Interface mutations in a minibinder against a Chondromyces STAS/SEC14 domain-containing protein

The starting design was a 72-residue, three-helix minibinder that laid its second and third helices across a largely hydrophobic, helical surface of the target, a STAS/SEC14 domain-containing protein from Chondromyces. All structures and binding effects described here were computed rather than measured.

Target sequence: MIEDSFGKHHLRYTAPALIEFTVRGPISEQDAVGITGFITEHTRTQPDVLVLVDVTEMGSMSPGARKLAAVSAEQVAYRVLAFHGASFQTRLLVTLTIGAMRLLSDSNHEVRFFKSPTEARTWIEARHHALYAAVPTRRSGTF

Starting design: MSKKIKKILKNPKYLKKFVKELVKKAYKELKDENGDDLDDDELKRSIYARLPDALAFILAFFDYAEKKAKKN

Backbone model:
Amino acid sequence: MIEDSFGKHHLRYTAPALIEFTVRGPISEQDAVGITGFITEHTRTQPDVLVLVDVTEMGSMSPGARKLAAVSAEQVAYRVLAFHGASFQTRLLVTLTIGAMRLLSDSNHEVRFFKSPTEARTWIEARHHALYAAVPTRRSGTF
Amino acid sequence: MSKKIKKILKNPKYLKKFVKELVKKAYKELKDENGDDLDDDELKRSIYARLPDALAFILAFFDYAEKKAKKN
């Protein structure tokens, strides 16, 4: 487990491909560069990157947040995104941003919003394990 | 994707079509996630109110993609 901070924002890496990102206020362009560098440094060799995002203190979509989304989408093989703490307005903004990314690229992100941090963590940890430990995926959850 | 981005950037009608498709997909996703709790007209108005943020993302994405293509 490796941790770092960029401005007020906190990042945690758990091998092989899980990133935990806590957003605290606006993301500056400098923060966006640092955060992208942290994610790329630890996940560049991974085919499927998973991110757990706490957006409780995110507020509005800053110019730096837009830069982070745009630059990282070209550098990181994002596959699974779990958000918690999202207001309706934040959920709407994220949905539009992800939708634009999908229309502009062949990305096929799995995106979910959760009411509780515990539910979000449990879910993405299970996805992380399933993608990297070759565990049989069918547990009867799709019926 | 490079061809799709260039087409959208060169023609305002294609940009409008892109935004319309984005709104349509966002509406469907938000309805599917939230069920029938949302008033349809209010949801559509909320999505259109946030379009400037989505356009700003598109412009940032295009700018980065063009800079990367130049360096290759």

Binder helix 2 followed the target from R91 to L104, while helix 3 ran from target L92 and L93 across to the helix bearing A70, V71 and E74. Each candidate introduced two binder mutations into the working design, meaning the best design up to that point.

Candidate 1 combined I47L and A60Y in helix 3, where I47 had rested on target L92 and A60 had grazed target A70. Our calculations indicated that the pair was neutral toward complex formation, and it was not kept. L47 additionally reached target L96 and Y60 met target K67 and A70, but binder E29 lost target T95. The added contacts apparently brought no net benefit.

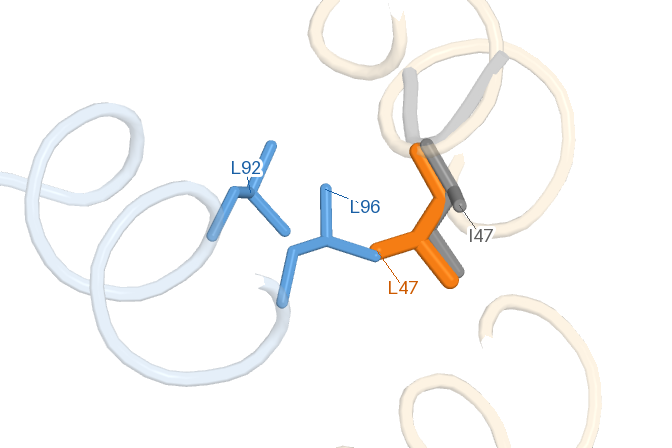
I47L is shown with the old side chain in gray, the new one in orange and target L92 and L96 in blue. The close-ups each come from a single predicted structure, whose polar contacts are dashed; some don't hold up in repeat predictions, and the text doesn't count them.

Candidate 2 carried L43M and I47V in helix 3. L43 had just reached target F88, and I47 had contacted target L92. Set against the working design, this variant was predicted to be a far weaker binder and was discarded. It could not be placed reliably on the target, so contacts offered no explanation.

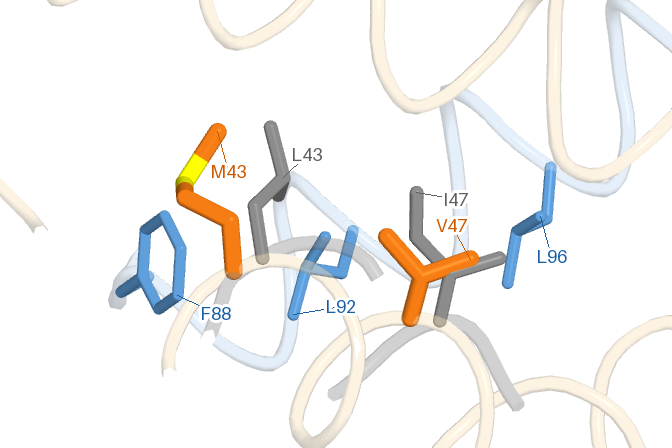
I47V and L43M are shown with target F88, L92 and L96.

Candidate 3 introduced K25Y in helix 2, where the lysine had lain against target L103, and G35D at a loop position without a stable contact. With both in place, predicted binding was stronger, and this became the working design. Y25 covered target T95, G99 and R102, while D35 formed salt bridges with target R91 and K115. Binder L43 and S46 also settled against target F88. A flat ring plausibly suited the surface left open by glycine, and a carboxylate the basic patch, although their contributions were not separated.

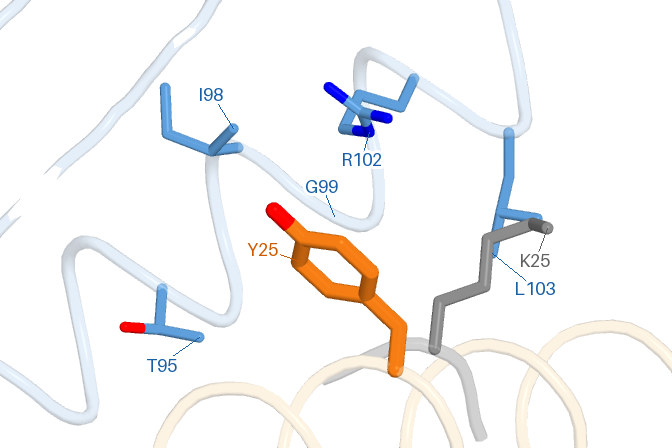
K25Y is shown with target T95, I98, G99, R102 and L103.

Candidate 4 paired L22Y in helix 2 with Y64D in helix 3. L22 had nestled among target L96, G99, A100 and L103, and Y64 had touched target K67, A70 and V71. With these mutations, computed binding weakened sharply, and neither was kept. No dependable bound structure emerged. Tyrosine may have been too large for the leucine site, or aspartate too short and polar to replace the ring at 64.

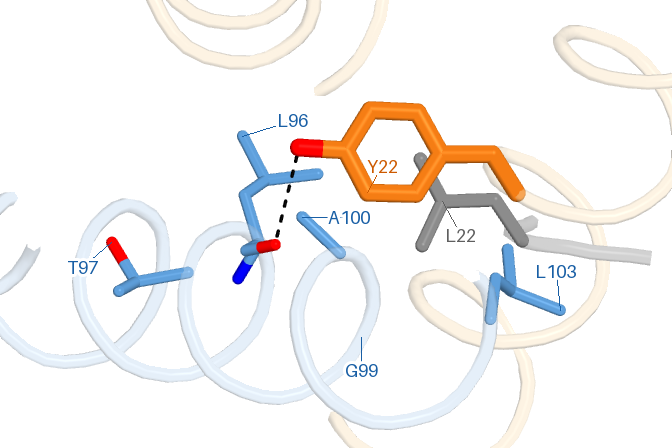
L22Y is shown with target L96, T97, G99, A100 and L103.

Candidate 5 contained L30I in helix 2 and I58M in helix 3. L30 had contacted target R91, L92 and T95, with a backbone hydrogen bond to R91, and I58 had touched target T97 and A100. The calculations indicated little effect on complex formation, so the working design stood. I30 retained target R91 and L92 without the hydrogen bond, and M58 shifted to target L104. Similarly sized hydrophobic residues appeared to be tolerated.

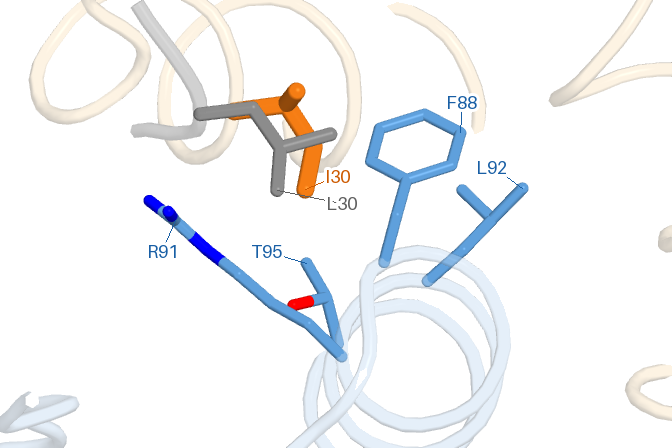
L30I is shown with target F88, R91, L92 and T95.

Candidate 6 combined E33A in the loop with S46A in helix 3. E33 had made a backbone hydrogen bond to target R91, and S46 had adjoined target F88. The variant was modelled as an equivalent binder and was not adopted. A33 only brushed target R91, while A46 still met target F88, suggesting that neither original side chain was essential here.

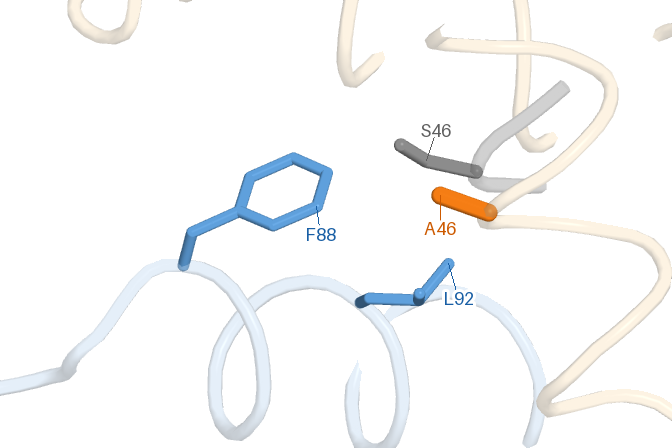
S46A is shown with target F88 and L92.

Candidate 7 introduced M1S at the N-terminus and F61L in helix 3. M1 had touched target L104 and S105, and F61 had spanned target A69, A70, A73 and M101. With the pair in place, computed binding was stronger, and both mutations were carried forward. S1 had no lasting contact and L61 retained only target A70, so the contacts did not explain the gain. The smaller leucine may have fitted more easily between the helices.

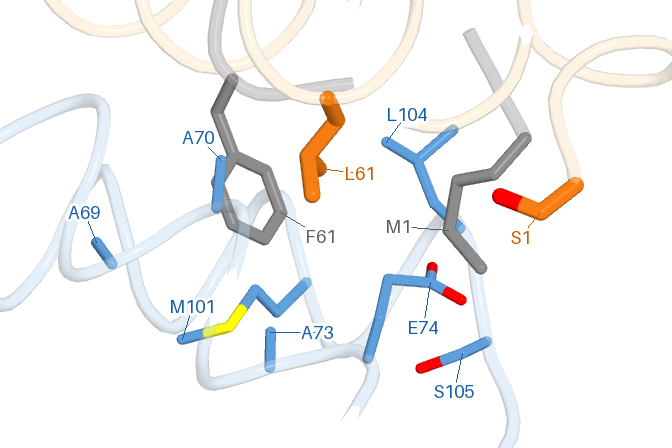
F61L and M1S are shown with target residues including A70, M101, L104 and S105.

Candidate 8 brought together S46A and I47L, at positions that had contacted target F88 and L92, respectively. With this combination, predicted binding weakened, and it was dropped. Both contacts persisted and L47 again added target L96, leaving no evident cause. Each mutation had earlier belonged to a neutral pair, so tolerance may have depended on the surrounding sequence.

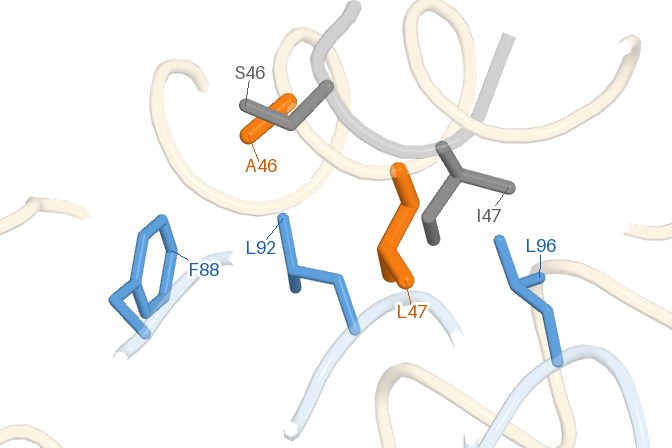
I47L and S46A are shown with target F88, L92 and L96.

Candidate 9 paired F18L in helix 2 with A60Y. F18 had covered target A100, L103 and L104, while A60 had skimmed target R66 and A70. Our calculations found the pair neutral toward complex formation, and the working design was unchanged. L18 kept both target leucines but lost A100, and Y60 leaned on target R66 and A70. A small loss and a small gain may have cancelled.

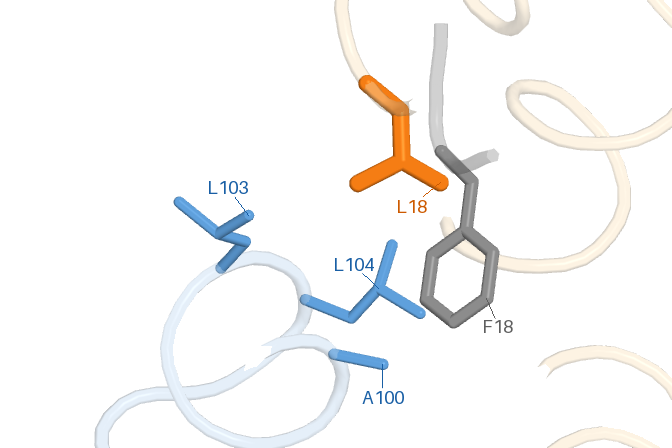
F18L is shown with target A100, L103 and L104.

Candidate 10 carried I47L and I58G, replacing isoleucines that had touched target L92 and A100, respectively. It was predicted to be a much weaker binder than the working design and was set aside. L47 reached target L92 and L96, G58 scarcely met target L104, and binder E21 lost target L103. Glycine was the likelier cause because, unlike the methionine tried earlier, it removes hydrophobic bulk and tends to destabilize helices.

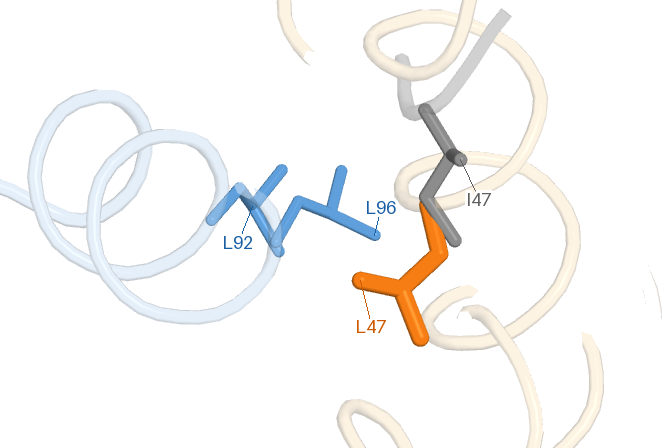
I47L is shown with target L92 and L96.

Candidate 11 combined K4Y in helix 1 with E21V in helix 2. K4 had hydrogen-bonded to the backbone of target L103 and touched target L104, and E21 had rested on target L103. With both in place, modelled binding was weaker, and neither was retained. V21 preserved its contact, but Y4 made no consistent one. Loss of the lysine's hydrogen bond near the end of the target helix was a plausible cause.

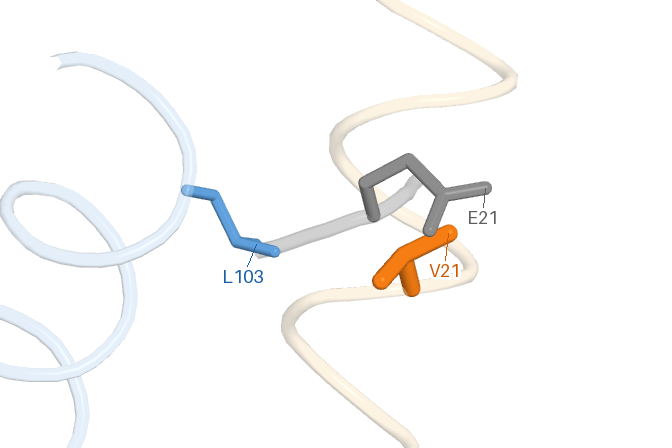
E21V is shown with target L103.

Candidate 12 introduced A26F in helix 2 together with A60N. A26 had sat against target L96, and A60 had lightly touched target R66 and A70. With these mutations, predicted binding fell steeply, and the pair was rejected. The bound arrangement was too uncertain to interpret. Since position 60 had accommodated tyrosine, crowding by phenylalanine at 26 seemed the more probable explanation.

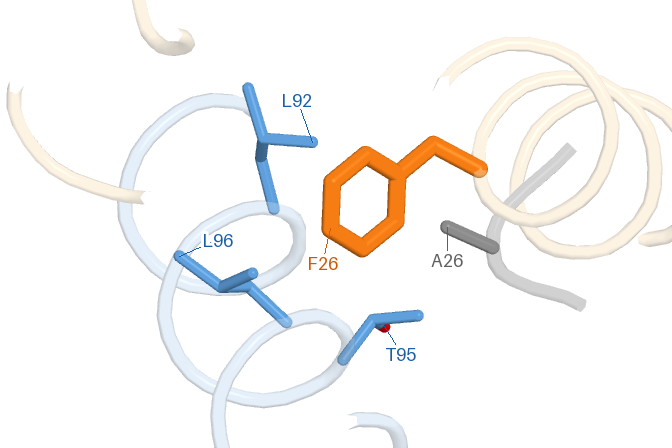
A26F is shown with target L92, T95 and L96.

Candidate 13 contained D35Y and I47Y. D35 had formed a salt bridge with target K115, and I47 had contacted target L92. Our calculations indicated that the pair strongly disfavored complex formation, and it was not kept. Y35 lay against target R91, F113 and K115, with a backbone hydrogen bond to K115, and Y47 stayed on target L92. Binder K68 also gained a salt bridge to target E74. The lost charge at 35 or the extra bulk at 47 may have outweighed these additions.

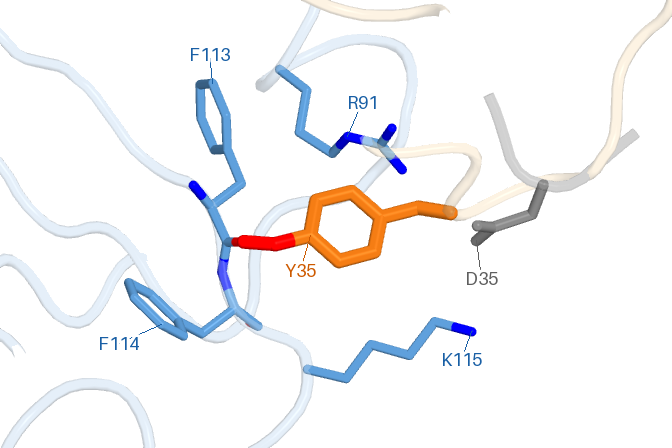
D35Y is shown with target R91, F113, F114 and K115.

Candidate 14 paired L22S with R50L in helix 3. L22 had engaged target L96, G99 and L103, and R50 had stretched over target L92 and L93. The variant was computed to be a far weaker binder and was discarded. No trustworthy placement was obtained. Together with the L22Y pair, this suggested that position 22 needed a medium-sized hydrophobic residue, although neither candidate isolated it.

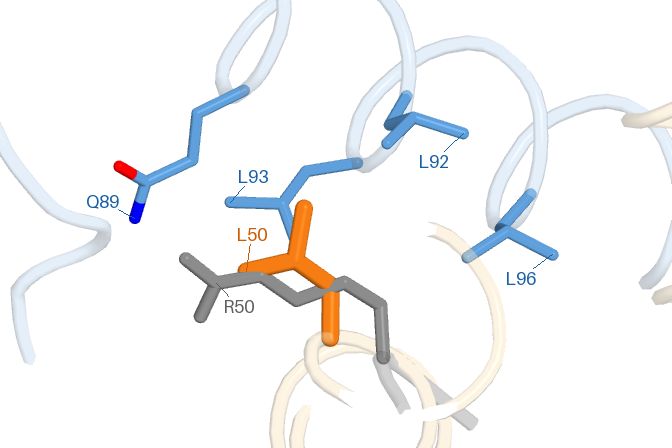
R50L is shown with target Q89, L92, L93 and L96.

Candidate 15 combined L30F and A60P. L30 had touched target R91, L92 and T95, and A60 had only grazed target R66 and A70. With both in place, predicted binding was weaker, so the working design stood. F30 added target F88, P60 met target R66, and binder F57 reached target M61. Proline, which lacks a backbone amide hydrogen, may have distorted helix 3 enough to offset the broader contact.

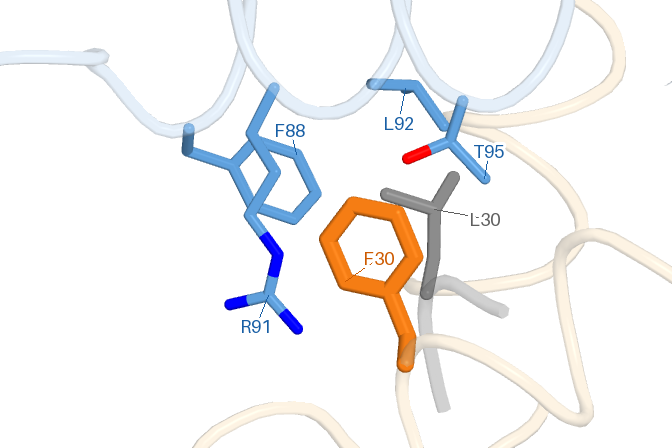
L30F is shown with target F88, R91, L92 and T95.

Candidate 16 carried A26H and, in helix 3, F57N. A26 had adjoined target L96, while F57 had bridged two target helices through A69, A70, T97, A100 and M101. With these mutations, modelled binding weakened greatly, and both were dropped. H26 moved to target T95, N57 hydrogen-bonded to target R66 and T97, and binder F18 and E21 lost contacts. Polar bonds probably could not replace the aromatic packing, and a larger residue at 26 may have displaced helix 2.

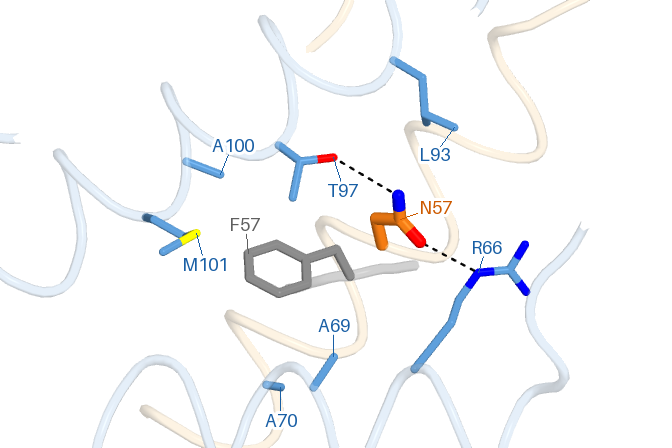
F57N is shown with target residues including R66, A70, T97 and M101.

Candidate 17 introduced A60V and Y64E. A60 had made marginal contact with target R66 and A70, while Y64 had touched target V71 and E74 and hydrogen-bonded to target Q75. Our calculations indicated that the pair favored complex formation, and it became the working design. V60 fitted against target R66 and A70, and E64 against target A70 and V71. Binder K68 gained a salt bridge to target E74, although binder L30 lost target T95. Valine may have filled a gap, but tyrosine had reached the same residues without net benefit, so the mutation at 64 may have mattered as much.

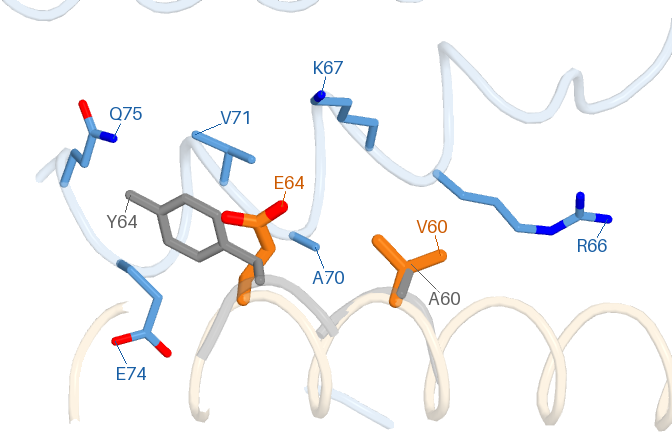
Y64E and A60V are shown with target R66, K67, A70, V71, E74 and Q75.

Candidate 17 was the best design overall, carrying M1S, K25Y, G35D, A60V, F61L and Y64E. It was predicted to bind far better than the starting design, and its interface was modelled with confidence.

Final design: SSKKIKKILKNPKYLKKFVKELVKYAYKELKDENDDDLDDDELKRSIYARLPDALAFILVLFDEAEKKAKKN

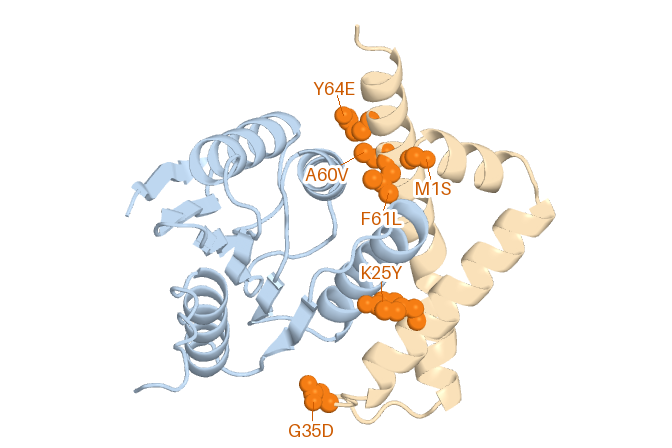
The final complex is shown with the target in pale blue, the binder in pale orange and the side chains that differ from the start as orange spheres.

Overall, the predictions favored a closely fitted hydrophobic center, with the caveat that every positional preference was inferred from paired mutations. On the binder, this meant leucine at 22 against target L96, G99 and L103, isoleucine at 47 on target L92, and phenylalanine at 57 between the target helices. They also favored tyrosine at 25 over target G99, a small residue at 26, nonpolar side chains at 18, 30, 43 and 58, and modest aliphatic ones at 60 and 61. At the rim, the preferred design had glutamate at 64 and paired binder K4 with the target L103 backbone, and binder D35, R50, D53 and K68 with target K115, Q89, R66 and E74, respectively. The predictions argued against bulky rings at 22, 26 or 47, small polar residues at 22 or 57, glycine or proline within helix 3, and trading the charges at 4 or 35 for tyrosine.